User: The target is an anti-sigma factor antagonist from Chloroflexota.

Target sequence: MELQTKQLNPQAVLIRINGRFDAAVVEQVKRVWIEDETIHFVVADLSETTFIDSIGLATLVSGLKSTRQRGGELILLKPTEPVKVILELTRMNMVFKMAATLDEVEALTKAS

Starting nanobody, numbered sequentially along its chain: QVQLQESGGGLVQPGGSLRLSCAASGSISSDDTVGWYRQAPGKQREPVAISQPGYAPVYAEPVKGRFTISRDNAQNKVYLQMNSLKPEDTAVYYCWLSKPGSTTTSWGQGTQVTVSS

Predicted starting complex, target first:
Amino acid sequence: MELQTKQLNPQAVLIRINGRFDAAVVEQVKRVWIEDETIHFVVADLSETTFIDSIGLATLVSGLKSTRQRGGELILLKPTEPVKVILELTRMNMVFKMAATLDEVEALTKAS
Amino acid sequence: QVQLQESGGGLVQPGGSLRLSCAASGSISSDDTVGWYRQAPGKQREPVAISQPGYAPVYAEPVKGRFTISRDNAQNKVYLQMNSLKPEDTAVYYCWLSKPGSTTTSWGQGTQVTVSS
């Protein structure tokens, strides 16, 4: 399907967005941190994401705010080249932590 | 492997216009993403514009309203129309192409644009 989730640890969830990250999937993505306050870390796996629009970007910013309020982080994993370019063009590449590998993600999502 | 060749650069006065062209040696698929980067002397390469099939182009803030990206897939060409040019637009401009889901990108050799009195 368009969205897949995986629990990485008790406080961290990975969300994989296949294809378009736009209004069609935003509500499902938001539920991950809105409906479960135990989630302090969100990993947005963008490795199969072909497009992201302003609604998708705003959703990621909202998740970043929520996770940081809980003492965690929202991390972008393996954005595709078009998504990287969009992040650079909108200056959002300076807002998010990025990871190239799952090992890097595991290091960033550990709770103390 | 697609090879890209830019042309249309040159010296222009502030307020002037240039149209950059990028010719591809292979086919540009309707599913390919294309764009333009630029690199000013002593700076890192930065994106200028991106065009994805089925979506509106996205532009860097300093060029919005002044630059327009377009393409002609039938002729394997990508264009960048640059209007109201400013000295800060001086850079080498690179055309690029990315296949869907790929981590690799094809780049052109670059064309110099100089905006000076």

Model: The structures and binding effects that follow may be plausible, but all are computed and none is measured.

User: Does the nanobody with S98D and T105S represent an improvement in binding?

Model: No, predicted binding is neither better nor worse, so the starting design stays. In CDR3, S98 only grazes target E81 and P82, while D98 rests against P82. Position 105 brushes target E81 with either side chain. These small changes at the interface's edge seem to matter little.

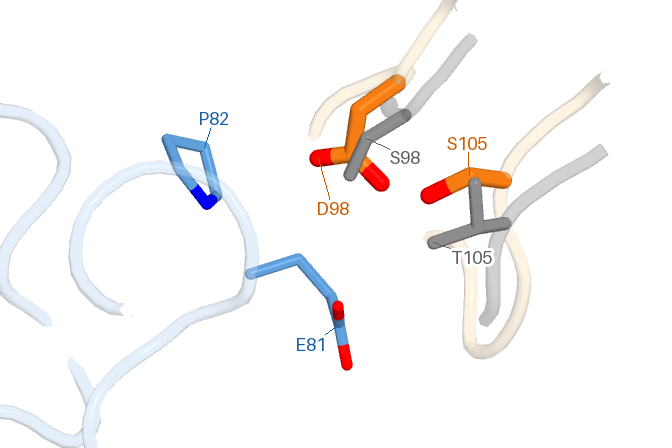
S98D and T105S beside target E81 and P82, with old side chains gray, new ones orange and target residues blue. In every panel, a dashed line is a polar contact in that particular model; the text counts only contacts that most of the models share.

User: Will Q52N let the binder engage the target more strongly?

Model: No, less strongly in the prediction, so it is dropped. Q52, in CDR2, hydrogen-bonds to the backbone of target T50, and the N52 variant has no reliable placement. Asparagine keeps the amide but is one carbon shorter, so reach may be the problem.

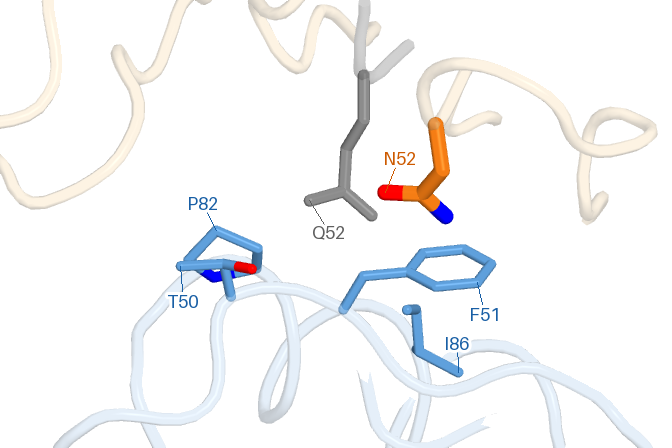
Q52N with target T50, F51, P82 and I86.

User: If Y55V and V58W were adopted, would they be worth keeping?

Model: No, predicted binding declines. In CDR2, Y55 hydrogen-bonds to target R20 and lies against R20 and F51, while V58 touches target L89. The variant's position is uncertain. Losing the tyrosine ring could be responsible, as could fitting in a bulky tryptophan.

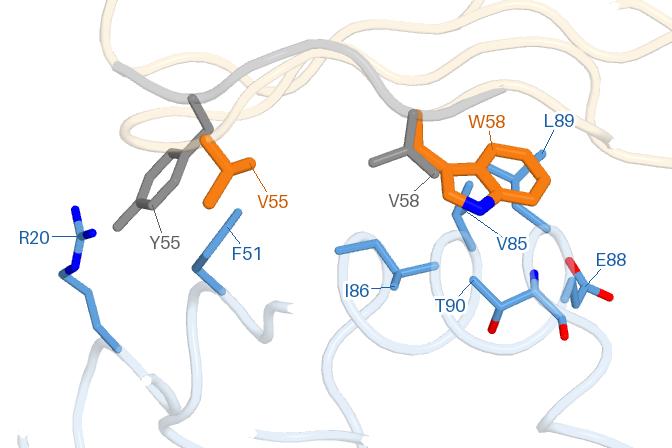
Y55V and V58W, overlaid on the earlier design's pose, with target R20, F51, V85, I86 and E88 to T90.

User: Is the variant with T33V and T103K an improvement?

Model: Yes, a predicted improvement, and it becomes the best design so far. In CDR1, V33 keeps threonine's contact with target P82, presenting a methyl in place of a hydroxyl to that nonpolar ring. In CDR3, T103 has no steady partner, whereas K103 forms a salt bridge with target E48.

Binder Y55 also gains a hydrogen bond to target D22 and contact with D53, and binder W96 reaches target P82. Two hydrogen bonds disappear: binder Y37 to target E88, and binder Q52 to the target T50 backbone. Both mutations make chemical sense, but neither can take sole credit.

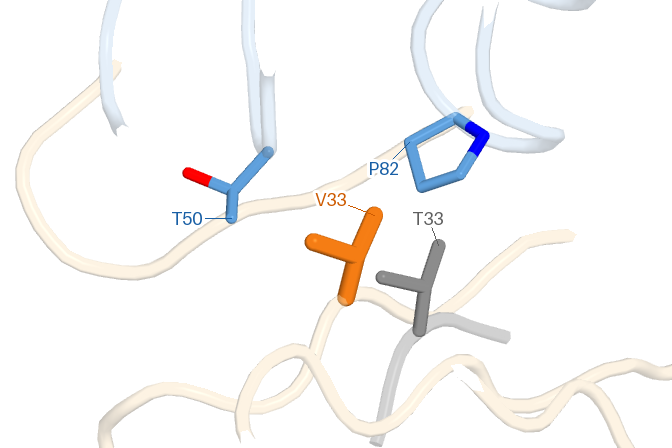
T33V with target T50 and P82.

User: Will adding D31N and S98T make the binder engage more strongly?

Model: No, predicted binding is weaker, and both are set aside. D31, in CDR1, lightly touches target R20, while N31 has no lasting contact. T98 sits against target P82 as serine does, and binder Q52 gains contact with target I86. Removing a negative charge near arginine might cost something, but these contacts do not clearly explain the decline.

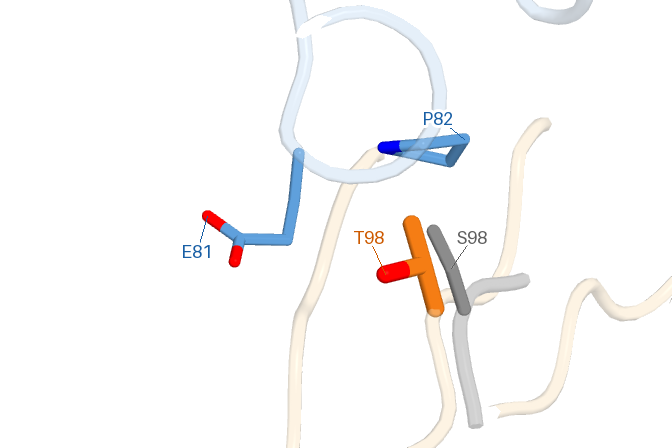
S98T with target E81 and P82.

User: Would I50V and Y55W be worth keeping?

Model: No, predicted binding declines sharply, with no dependable pose. I50, in CDR2, lies against a hydrophobic patch formed by target P82, V85, I86 and L89, which the smaller valine may cover less well. Tryptophan at 55 is bulkier and lacks the tyrosine hydroxyl suited to bonding with target D22.

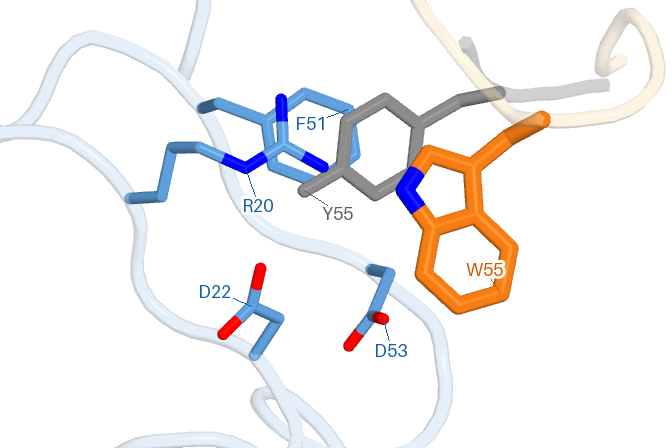
Y55W with target R20, D22, F51 and D53.

User: Do Y55N and Y59P represent an improvement?

Model: No, a predicted regression. Y55 contacts target R20, F51 and D53 and bonds to D22, whereas N55 merely skims D53. Position 59, also in CDR2, grazes target L89 either way.

Binder Q52 gains a hydrogen bond to the target I52 backbone and binder P53 meets target F51, but binder I50 leaves target P82 and binder P100 leaves target T50. The missing ring at 55 is a likely cause, though proline could also reshape the loop.

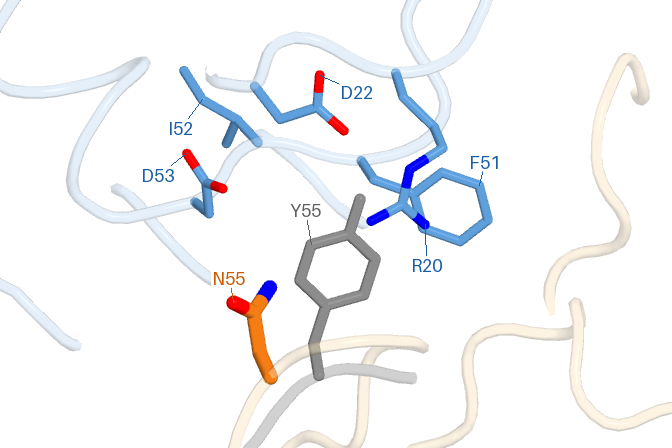
Y55N with target R20, D22, F51, I52 and D53.

User: Will I50L and Y55F strengthen engagement?

Model: No, predicted engagement is far weaker, and the variant cannot be placed with confidence. Leucine branches differently from isoleucine and may fit the target's patch from P82 to L89 poorly. Phenylalanine keeps the ring at 55 but cannot hydrogen-bond to target D22. Even conservative changes can add up to a large loss.

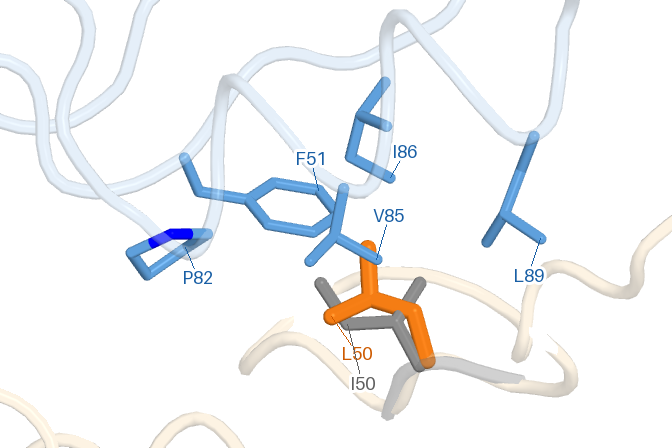
I50L, overlaid on the earlier design's pose, with target F51, P82, V85, I86 and L89.

User: If V58F were adopted, would it be worth keeping?

Model: Yes, predicted binding improves greatly, giving a new best design so far. V58 reaches only target L89, while F58 contacts F51, D53, L57, I86, L89 and T90. Binder V33 also gains target F51, and binder Y55 settles against target D22.

This mutation comes alone, so the gain belongs to it. The flat ring probably fills a largely hydrophobic hollow that valine is too small to occupy.

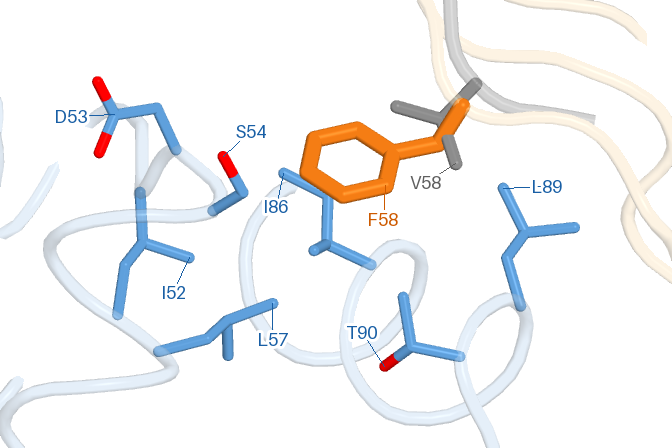
V58F with target I52, D53, S54, L57, I86, L89 and T90.

User: Are I50A and P100S an improvement on that design?

Model: No, a regression in the prediction. A50 only brushes target I86 and L89, giving up most of isoleucine's coverage. In CDR3, P100 rests on target T50, but S100 finds no steady partner.

Binder V33 loses target P82, binder Y37 switches its hydrogen bond from target E81 to E88, and binder K103 gains contact with target T80 and a backbone hydrogen bond with E81. These new contacts apparently cannot replace the lost packing.

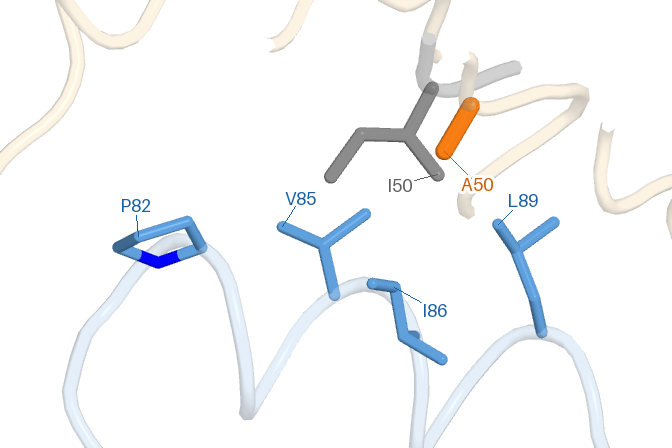
I50A with target P82, V85, I86 and L89.

User: Will W96N and P100Q let the binder engage more strongly?

Model: No, far less strongly by prediction, and no trustworthy pose emerges. These CDR3 mutations replace W96, which lies against target V85, and P100, which lies against target T50. Swapping both rings for polar amides plausibly removes nonpolar contact and loosens the loop.

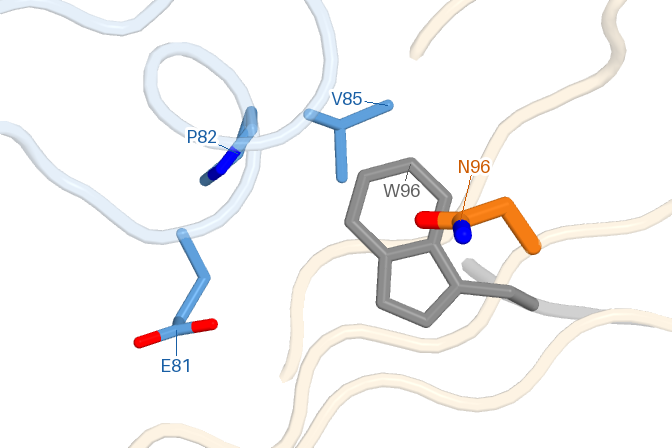
W96N with target E81, P82 and V85.

User: Would Y59H and S98E be worth adopting?

Model: No, predicted binding declines. H59 grazes target L89 as tyrosine does, and E98 keeps serine's contact with target P82, but binder Y37 loses its hydrogen bond to target E81. A glutamate near E81 may be repelled, although the earlier variant with aspartate at 98 shows no net penalty, so that explanation is tentative.

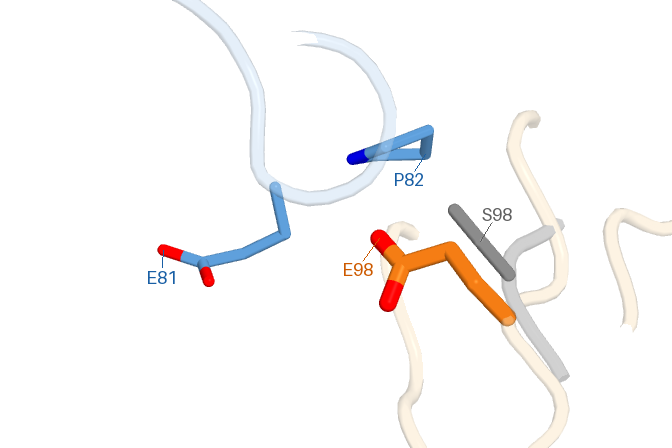
S98E with target E81 and P82.

User: Does the variant with Q52D and P100N bind better?

Model: No, it is a large predicted regression, with no reliable placement. Binder Q52 now lies against target F51, and binder P100 against target T50. Aspartate would put a shorter, charged group beside an aromatic ring, while asparagine gives up proline's rigidity. Either could contribute.

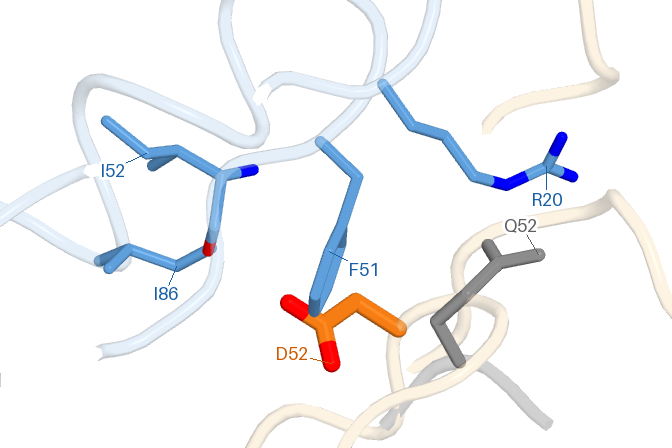
Q52D, overlaid on the earlier design's pose, with target R20, F51, I52 and I86.

User: Will I50V and Q52F give stronger engagement?

Model: No, it is predicted to be much weaker. V50 keeps target V85 and L89 but loses P82 and I86. F52 picks up those two while retaining glutamine's contact with target F51.

Elsewhere, binder D31 loses a salt bridge with target R20, binder V33 loses target F51, and binder Y55 bonds to target R20 instead of D22. Binder Y37 gains a hydrogen bond to target E88. Covering the same patch from another position seems to disturb the surrounding fit.

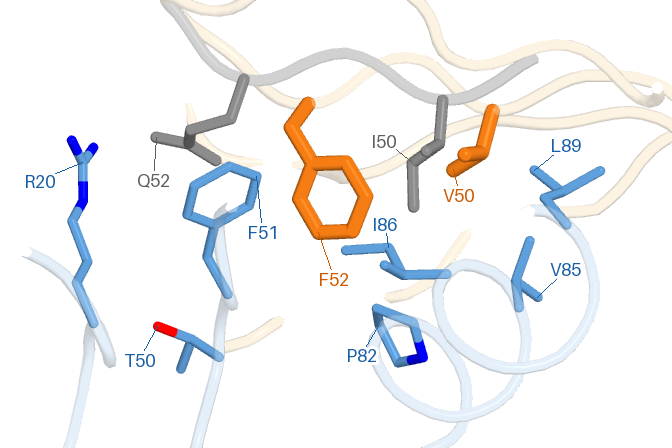
I50V and Q52F with target R20, T50, F51, P82, V85, I86 and L89.

User: If Y55F and K103L were adopted, would they be worth keeping?

Model: No, predicted binding falls steeply, and the pose is uncertain. Phenylalanine cannot make Y55's hydrogen bond to target D22, and leucine cannot make K103's salt bridge with target E48. These acidic residues probably need polar partners, though the two losses cannot be separated.

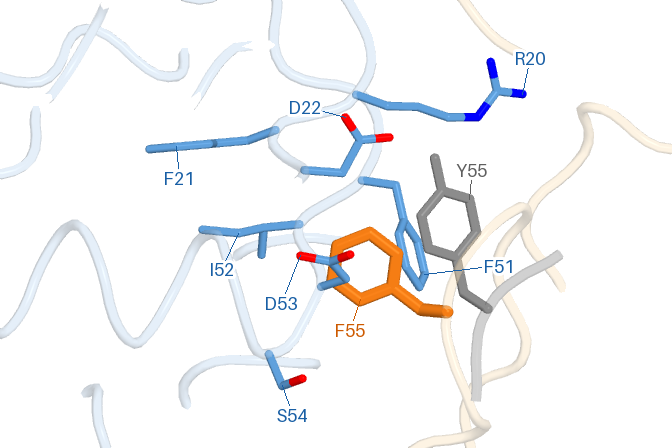
Y55F, overlaid on the earlier design's pose, with target R20 to D22 and F51 to S54.

User: Do S30P and F58K represent an improvement?

Model: No, a large predicted regression. In CDR1, S30 grazes target R20, and P30 has no stable contact. K58 keeps only target I86 from phenylalanine's broad footprint.

Binder D31 loses its salt bridge with target R20, and binder Y55 loses R20 and its bond to D22, while binder Q52 and W107 gain target I86 and E81, respectively. A charged chain in the hydrophobic hollow is the likelier cause, but proline may contribute.

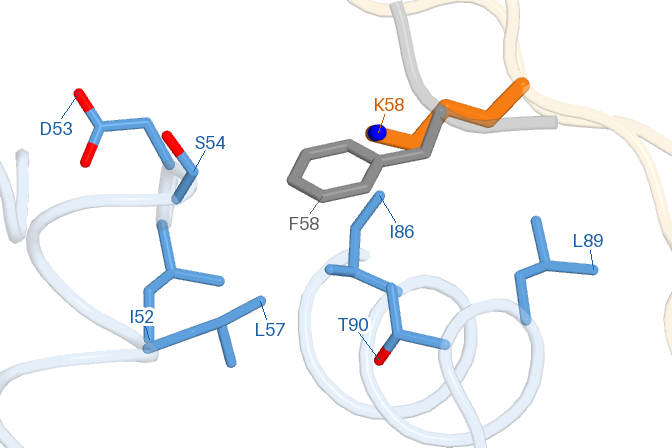
F58K with target I52, D53, S54, L57, I86, L89 and T90.

User: Will D31W and Y59F let the binder engage the target more strongly?

Model: Yes, more strongly in the prediction, and both are kept. W31 replaces aspartate's salt bridge to target R20 with packing against that residue. F59 brushes target L89 as tyrosine does, and binder Y37 loses its hydrogen bond to target E81. An aromatic face can pair favorably with arginine, which may explain the gain, though Y59F could share the credit.

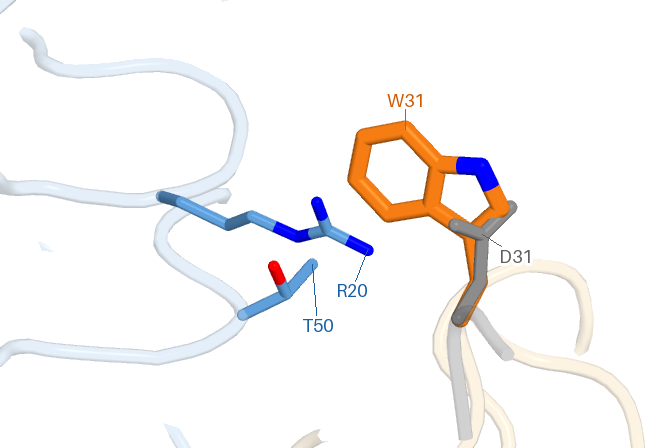
D31W with target R20 and T50.

User: Which design is best overall, and what does this target want from a binder?

Model: The best carries D31W, T33V, V58F, Y59F and T103K. It is predicted to bind far better than the start, with a confidently modelled interface.

Final sequence: QVQLQESGGGLVQPGGSLRLSCAASGSISSWDVVGWYRQAPGKQREPVAISQPGYAPFFAEPVKGRFTISRDNAQNKVYLQMNSLKPEDTAVYYCWLSKPGSKTTSWGQGTQVTVSS

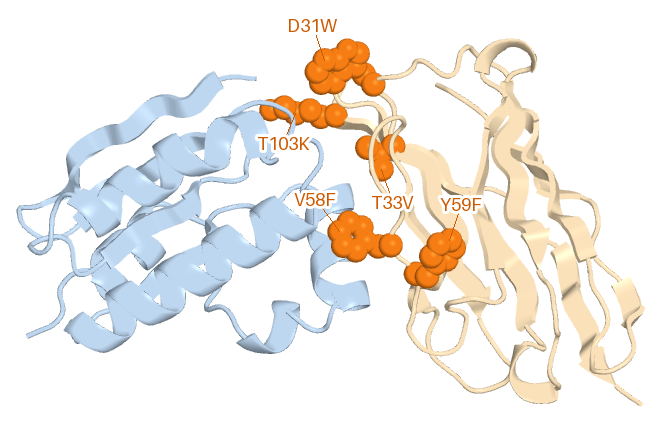
The whole final complex, with the target pale blue, the binder pale orange and side chains that differ from the start as orange spheres.

The predictions favor close-fitting hydrophobic coverage of target F51 and the helical surface from P82 to T90. The clearest evidence is for phenylalanine at binder position 58. Beside it, I50 covers target P82, V85, I86 and L89, supported by binder V33, W96 and the framework residues Y37 and P47.

Around that core, they favor a tyrosine at 55 that both packs and bonds to target D22, a positive charge at 103 for target E48, and an aromatic ring at 31 against target R20. Glutamine suits position 52, beside target F51, and proline suits position 100, against target T50.

They argue against shortening Q52 and against variants that shrink or reshape I50, replace Y55, put lysine at 58, or make W96 and P100 polar. Apart from V58F and Q52N, these preferences come from paired mutations, so each position's share remains an inference.